# Reading the NusB Surface: What a Small Helical Binder Needs

The target is the transcription antitermination protein NusB from *Hyphomonas neptunium*.

Target sequence: MTQEMPFDVTRARRAGARLAAVQALYEMEQTEKSARATIREFMEDRLGLGPDGTPVEDADPDLFKSIVNSVVEHQAKIDTAILARLAEGWKLTRLDATMRALLRAGAAEFIAHQELSDAIILSEYVSLAHDFFDEGDAKFANAVLQNMGRDLRA

Starting binder sequence: MSRKTFRKLIKFFLERARGLSYEEQLEAIREVYKAFKKGGDPALAYYFYRLATFFLEQFERRR

Predicted complex (target, then binder):
Amino acid sequence: MTQEMPFDVTRARRAGARLAAVQALYEMEQTEKSARATIREFMEDRLGLGPDGTPVEDADPDLFKSIVNSVVEHQAKIDTAILARLAEGWKLTRLDATMRALLRAGAAEFIAHQELSDAIILSEYVSLAHDFFDEGDAKFANAVLQNMGRDLRA
Amino acid sequence: MSRKTFRKLIKFFLERARGLSYEEQLEAIREVYKAFKKGGDPALAYYFYRLATFFLEQFERRR
Repeated sequence: MTQEMPFDVTRARRAGARLAAVQALYEMEQTEKSARATIREFMEDRLGLGPDGTPVEDADPDLFKSIVNSVVEHQAKIDTAILARLAEGWKLTRLDATMRALLRAGAAEFIAHQELSDAIILSEYVSLAHDFFDEGDAKFANAVLQNMGRDLRA
Repeated sequence: MSRKTFRKLIKFFLERARGLSYEEQLEAIREVYKAFKKGGDPALAYYFYRLATFFLEQFERRR
């Protein structure tokens, strides 16, 4: 089934957390900040307050922290799984930086959140890929994530 | 609102904002955020804000 899910409040909290996690991973790579420092900054400035200075309580902070920390904890395993799905001769650095962050976040969720089905995690990150990228890149993300879900949960 | 419809709105918004200065784009993002929040859809407001500002920041980095 390929029906798009409605964008509702319950799922928006998790989608916001996943989006924030992708952003945090992107920034960690660009700035070489630690996961701890990046999580602290996001919790204080980007998850906690909106642009009008009022609290934003519509992102799941536990999910956000879990994803970012799991990427760091399983970095070698995650990057190896991504590399296994790239064309021969490709390096991770040839991927768009946002795509690399998205694939890392998805892989981390496959590892850290065994209570969620492969289909749920895949659906969520493919939806994010469609938000970030055109159809061709989103299809690429779908293929990589699907294979990584199988590989990382086997 | 479907995620597909939301995605189209974001892309349309960002495309129309390309001719604005960085500060004008940021102000437009704030106005849309306020509109979603006033409409009783704070989760959508948050997601729009994050996604729009992320694209804006990436655009500035690639200049």

Every structure and binding outcome here is computed, not measured, and may be wrong.

## 1. A43S, Y49K and R61M

Q: Three substitutions on the binder's helix 3 arrive together: A43S, Y49K and R61M. How does this design compare with the starting one?

A: It is expected to bind about equally well, so none of the three is kept. Ser43 touches the target's Ala12 more firmly than Ala43 did, and Met61 settles against the target's Tyr26 and Gln30, which Arg61 only grazed. Lys49, however, gives up Tyr49's contact with the target's Pro51. Gains and losses may offset each other, but the trial cannot separate them.

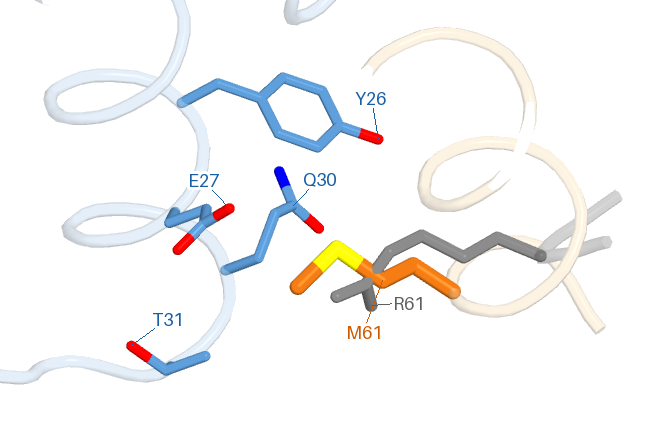
R61M, with the old side chain in gray, the new one in orange and the target's Tyr26, Glu27, Gln30 and Thr31 in blue. Each close-up shows one of several predicted models, with close polar atoms joined by dashes; the description keeps to bonds found in a majority of the models.

## 2. Q58M

Q: Near the end of helix 3, Q58M replaces a polar side chain with a nonpolar one of similar length. What happens?

A: This design is a better predicted binder and becomes the best design so far, carrying Met58 forward. Gln58 made a hydrogen bond to the target's Thr98. Met58 loses that bond but lies against Thr98, Tyr26 and Phe132 of the target. The likely reason is that a nonpolar side chain suits the two aromatic neighbors.

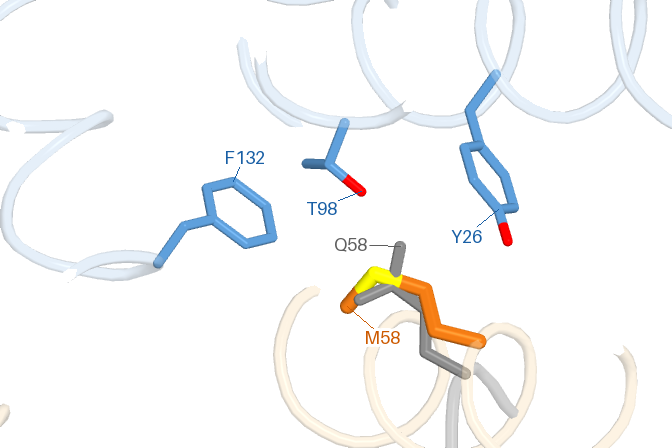
Q58M beside the target's Tyr26, Thr98 and Phe132.

## 3. A43L

Q: Position 43, at the start of helix 3, is changed again, this time alone: A43L. Does a larger nonpolar side chain help or hurt?

A: The model expects stronger binding, and Leu43 joins Met58 in the best design so far. Ala43 only brushed the target's Ala12, whereas Leu43 makes solid contact with both Val9 and Ala12. Nearby, the binder's Arg3, Leu44 and Tyr47 lose contact with the target's Phe7. The added nonpolar contact probably outweighs that loss.

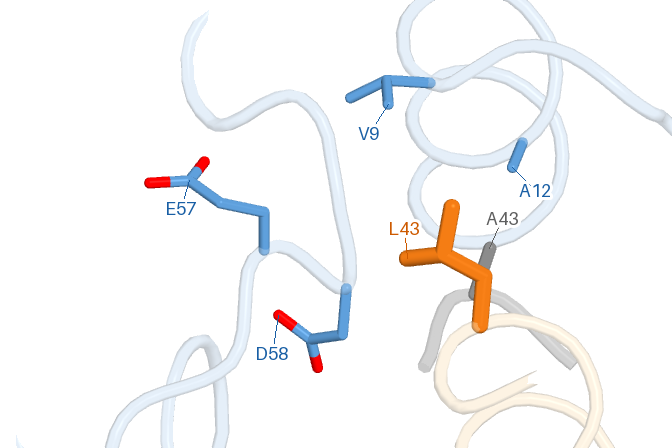
A43L beside the target's Val9, Ala12, Glu57 and Asp58.

## 4. R3Y

Q: On helix 1, R3Y exchanges a positive charge for an aromatic ring. Is the design more or less likely to bind?

A: Far less likely, by the model, so Arg3 stays. In the best design so far, Arg3 forms a salt bridge with the target's Asp131. The model cannot place the tyrosine variant reliably on the target, so there are no new contacts to read. Tyrosine has no positive charge to offer Asp131, which may be part of the problem.

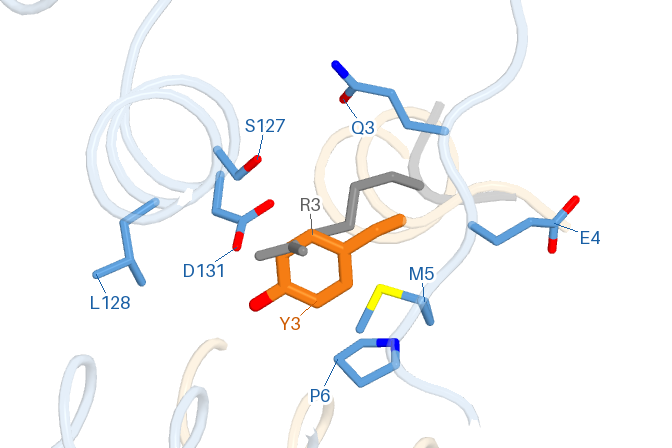
R3Y laid onto the earlier design's pose, near the target's Gln3, Glu4, Met5, Pro6, Ser127, Leu128 and Asp131.

## 5. K4A

Q: One residue along helix 1, K4A removes a long, charged side chain. What does that do to predicted binding?

A: Essentially nothing: predicted affinity is about the same, and Lys4 remains. Neither Lys4 nor Ala4 holds a steady contact with the target. That fits the flat result, since there is little here to lose.

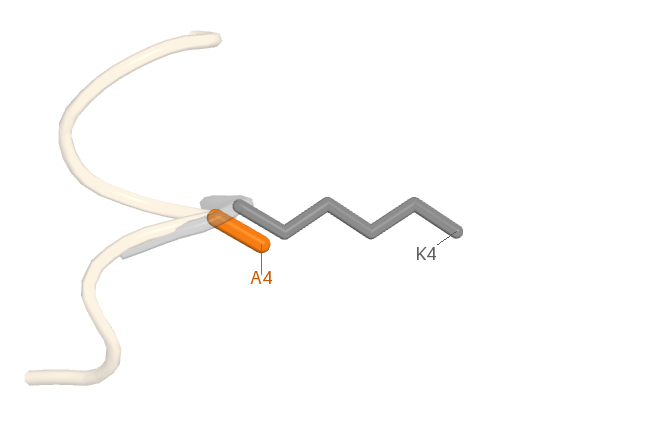
K4A, where no target residue is close enough to be drawn.

## 6. R7L, L43N and Y47F

Q: This design combines R7L on helix 1 with L43N and Y47F on helix 3. Where does it land?

A: It is a far poorer predicted binder, and all three substitutions are dropped. Leu7 still touches the target's Asp131 but loses Arg7's salt bridge to it, along with a hydrogen bond to the backbone of Ser127. Asn43 keeps Ala12 but loses Val9. Phe47 keeps Ala15 and Leu19 and gains Leu128, but cannot make Tyr47's hydrogen bond to Asp131. The loss of polar links to Asp131 may matter, though the blame cannot be divided among the three.

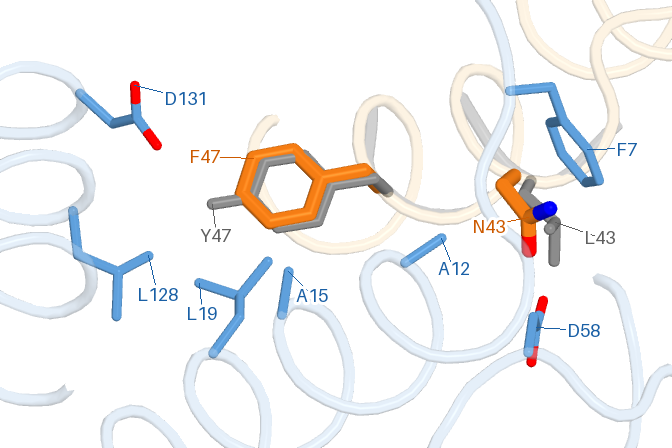
Y47F and L43N, with the target's Phe7, Ala12, Ala15, Leu19, Asp58, Leu128 and Asp131.

## 7. R50N

Q: Midway along helix 3, R50N puts a short, neutral side chain in place of a long, charged one. How does the design fare?

A: Predicted affinity falls sharply, and Arg50 is retained. Arg50 forms a salt bridge with the target's Asp58, hydrogen bonds to Gln23 and the backbone of Arg46, and contacts Leu19 and Ala20. Asn50 only grazes Leu19 and Gln23. Arg50 does sit near a like charge on the target's Arg46, but its other contacts seem to be worth more. Asparagine is probably too short, and has no charge to pair with Asp58.

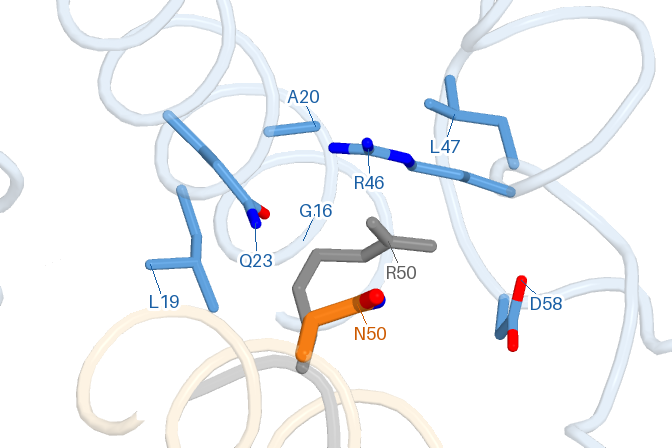
R50N beside the target's Gly16, Leu19, Ala20, Gln23, Arg46, Leu47 and Asp58.

## 8. Y46S

Q: Early in helix 3, Y46S trades a large aromatic side chain for a very small polar one. Stronger or weaker?

A: Much stronger, by prediction, and Ser46 enters the best design so far. Tyr46 had more contacts: it touched the target's Leu49, Gly50, Pro51, Val56 and Asp58, and hydrogen-bonded to Asp58 and to the backbones of Arg46 and Leu49. Ser46 keeps only Val56 and Asp58, including the Asp58 hydrogen bond. A small polar group may be all this spot needs, but the contacts do not explain so large a gain.

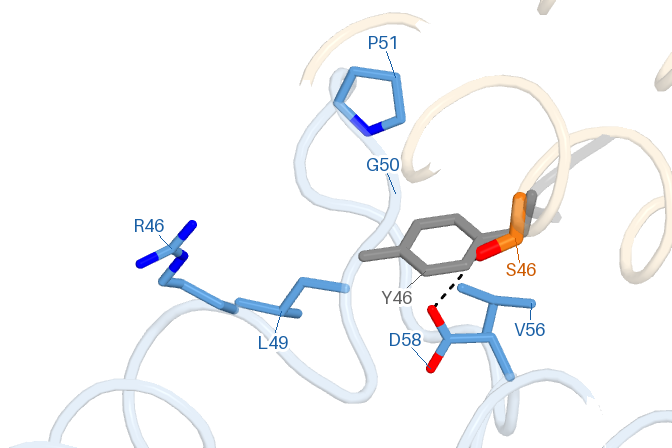
Y46S beside the target's Arg46, Leu49, Gly50, Pro51, Val56 and Asp58.

## 9. R7E

Q: R7E reverses the charge at position 7 on helix 1. What does the model make of it?

A: The design is expected to be a weaker binder, so Arg7 stays. Arg7 has a salt bridge with the target's Asp131, a hydrogen bond to the backbone of Ser127 and contact with His130. Glu7 holds no steady contact at all. Its negative charge would be expected to repel Asp131.

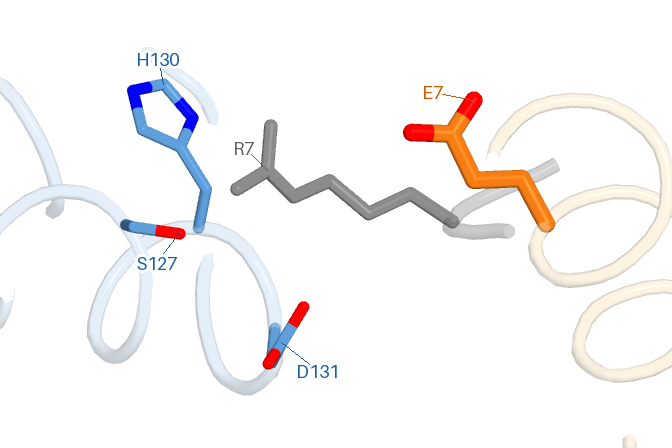
R7E beside the target's Ser127, His130 and Asp131.

## 10. K4R, A17T and Q25R

Q: K4R and A17T on helix 1 come with Q25R on helix 2. Does this trio change predicted binding?

A: Yes, it is a better predicted binder, and all three substitutions are carried forward. Yet none of these positions touches the target steadily, before or after. Elsewhere, the binder's Arg3 gains a hydrogen bond to the target's Ser127, while Arg7 swaps its Asp131 salt bridge for contact with Phe132 and a hydrogen bond to the backbone of His130. The contacts do not clearly explain the gain, nor show which substitution matters.

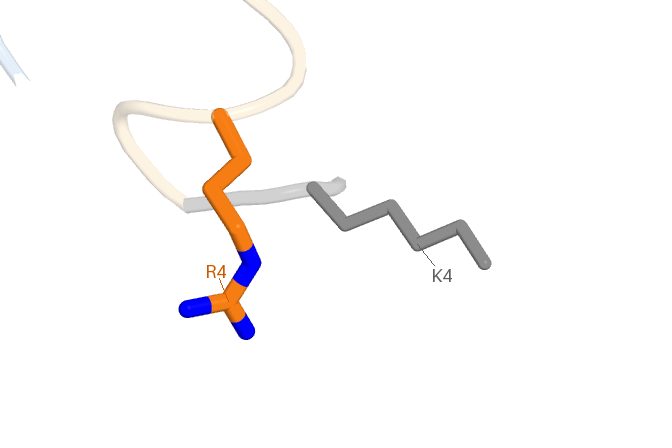
K4R, where no target residue is close enough to be drawn.

## 11. E57S

Q: Toward the end of helix 3, E57S removes a negative charge that lies near the target's Glu27. Is that a relief or a loss?

A: A loss, by prediction: the design is less likely to bind, and Glu57 stays. Glu57 touches the target's Tyr26 and Glu27 despite the like charge, while Ser57 reaches neither steadily. The shorter side chain's lost contact probably costs more than easing the repulsion gains. The binder's Arg7 also loses its links to Phe132 and Phe133.

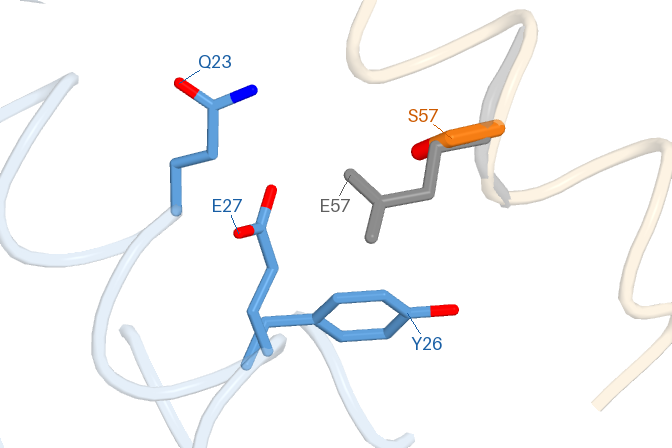
E57S beside the target's Gln23, Tyr26 and Glu27.

## 12. F55M

Q: F55M, also on helix 3, replaces an aromatic side chain with a flexible nonpolar one. Can methionine stand in?

A: Not fully: the substitution is expected to reduce affinity, and Phe55 is kept. Both side chains rest against the target's Phe132, so the list of contacts hardly separates them. Losing an aromatic partner for Phe132 is a plausible cause. Arg7 regains its salt bridge with Asp131 here, but the prediction still falls.

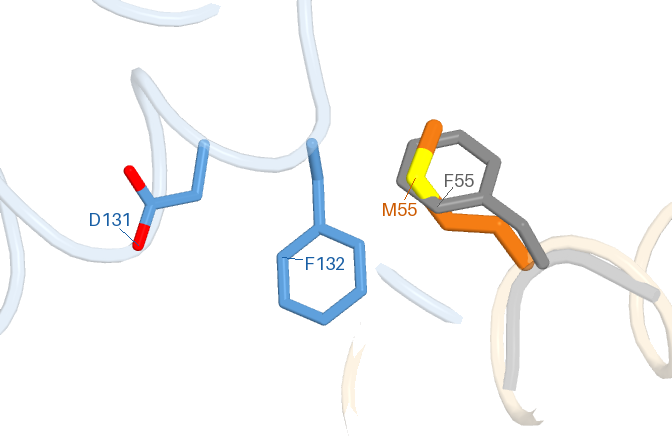
F55M beside the target's Asp131 and Phe132.

## 13. R61Q

Q: Near the end of helix 3, R61Q removes a positive charge but keeps a polar side chain. What follows?

A: Predicted binding is about level with the best design so far, and Arg61 remains. Gln61 still touches the target's Gln30 but loses Tyr26. The charge seems to matter little here, which agrees with the neutral result when methionine was tried at 61 alongside two other substitutions.

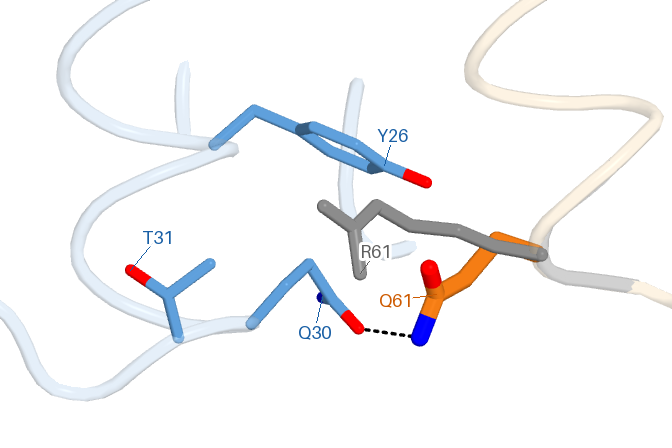
R61Q beside the target's Tyr26, Gln30 and Thr31.

## 14. R7Y

Q: Position 7 returns with R7Y, a large aromatic side chain that can still hydrogen-bond. Is it a fair exchange for arginine?

A: Not by the model, which rates the design a poorer binder, so Arg7 holds its place. Tyr7 keeps contact with the target's Asp131, Phe132 and Phe133 and adds Asp134. What disappears are Arg7's hydrogen bonds to the backbones of His130 and Phe133. Here, contact alone does not seem to replace arginine's polar links and charge.

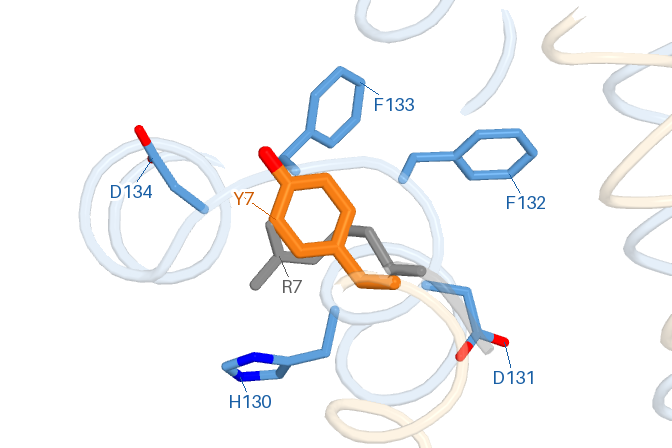
R7Y beside the target's His130, Asp131, Phe132, Phe133 and Asp134.

## 15. R3E

Q: R3E reverses the charge at position 3 on helix 1. How far does the prediction move?

A: A long way down, so Arg3 stays. Arg3 has a salt bridge with the target's Asp131 and a hydrogen bond to Ser127. Glu3 loses both and only skims Arg11 and Ala15. The binder's Arg7 picks up a salt bridge with Asp131, but that does not rescue the design. Like charges at Glu3 and Asp131 are a likely cause.

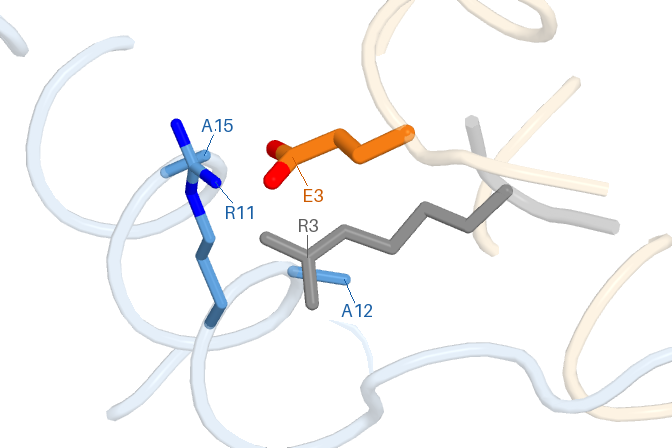
R3E, with the old binder laid onto the new pose, near the target's Arg11, Ala12 and Ala15.

## 16. R3F, Y47I and F54G

Q: R3F on helix 1 is joined by Y47I and F54G on helix 3. What becomes of the design?

A: It is a far weaker predicted binder, and none of the three is kept. The whole binder shifts on the target. Phe3 moves to Phe7, Arg11, Ala12 and Ala15, losing Arg3's links to Asp131 and Ser127. Ile47 loses Tyr47's hydrogen bond to Asp131. Gly54 only skims Leu19, Gln23 and Phe132, where Phe54 had broad contact that included Tyr26 and Thr98. Losing both polar and aromatic contacts could explain the drop, but the shares are unknown.

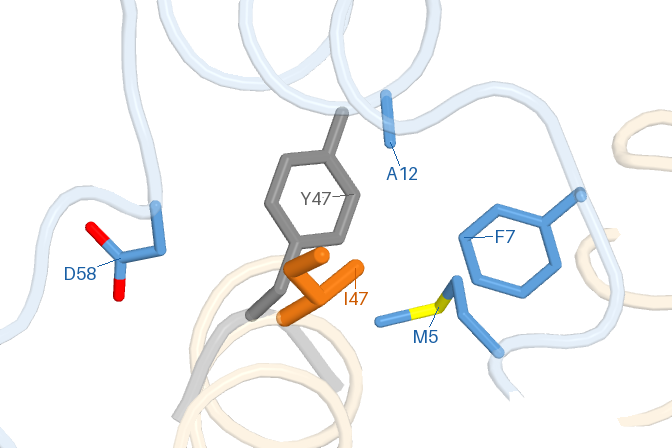
Y47I, with the old binder laid onto the new pose, near the target's Met5, Phe7, Ala12 and Asp58.

## 17. M58F

Q: M58F swaps one nonpolar side chain on helix 3 for a bulkier, aromatic one. Does the ring suit this site?

A: Predicted affinity drops sharply, and Met58 stays. Met58 touches the target's Tyr26, Thr98 and Phe132. Phe58 keeps Thr98 but trades the other two for Asp96 and Phe133. The rigid ring probably does not fit where the flexible methionine did.

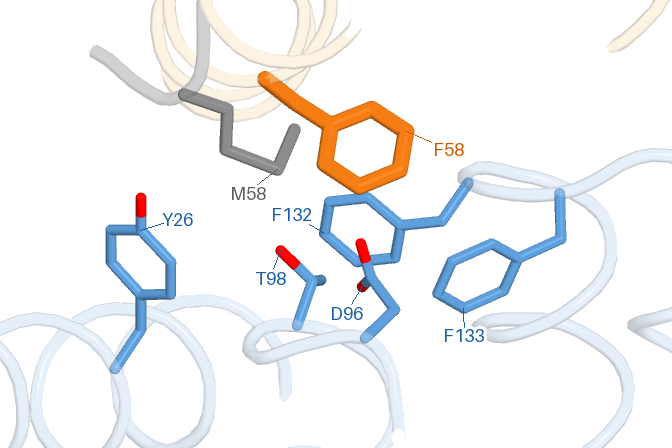
M58F beside the target's Tyr26, Asp96, Thr98, Phe132 and Phe133.

## The best design overall

The overall best is the design from trial 10, which carries Q58M, A43L, Y46S, K4R, A17T and Q25R. It is a far better predicted binder than the starting design.

Final binder sequence: MSRRTFRKLIKFFLERTRGLSYEERLEAIREVYKAFKKGGDPLLASYFYRLATFFLEMFERRR

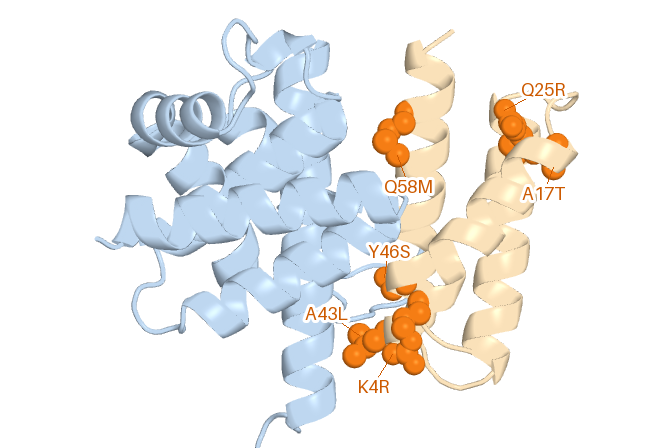
The whole final complex, with the target in pale blue, the binder in pale orange and the side chains that differ from the start as orange spheres.

## What this target wants from a binder

The predictions favor arginine at binder positions 3 and 7, facing the target's acidic Asp131 and the nearby chain from Ser127 to Phe133. Every replacement tried at either position lowers the prediction, though R7L and R3F were tested only in company. Arg50 also looks important, linking to Asp58, Gln23 and the backbone of Arg46.

Along helix 3, the target's Tyr26, Thr98 and Phe132 favor nonpolar contact, but shape matters: methionine is preferred at 58 over both glutamine and phenylalanine, while phenylalanine is preferred over methionine at 55. Leucine suits 43, beside Val9 and Ala12. Serine suits 46, beside Val56 and Asp58, for reasons only partly visible. Glutamate is favored over serine at 57, despite the target's nearby Glu27.

Tyr47 and Phe54 make broad contacts and are probably worth keeping, but they were changed only in groups. Position 61 appears tolerant, and so does position 4, where alanine made no difference.

What the predictions advise against is negative charge near Asp131, a short side chain at 50, and the assumption that more contact always means stronger binding.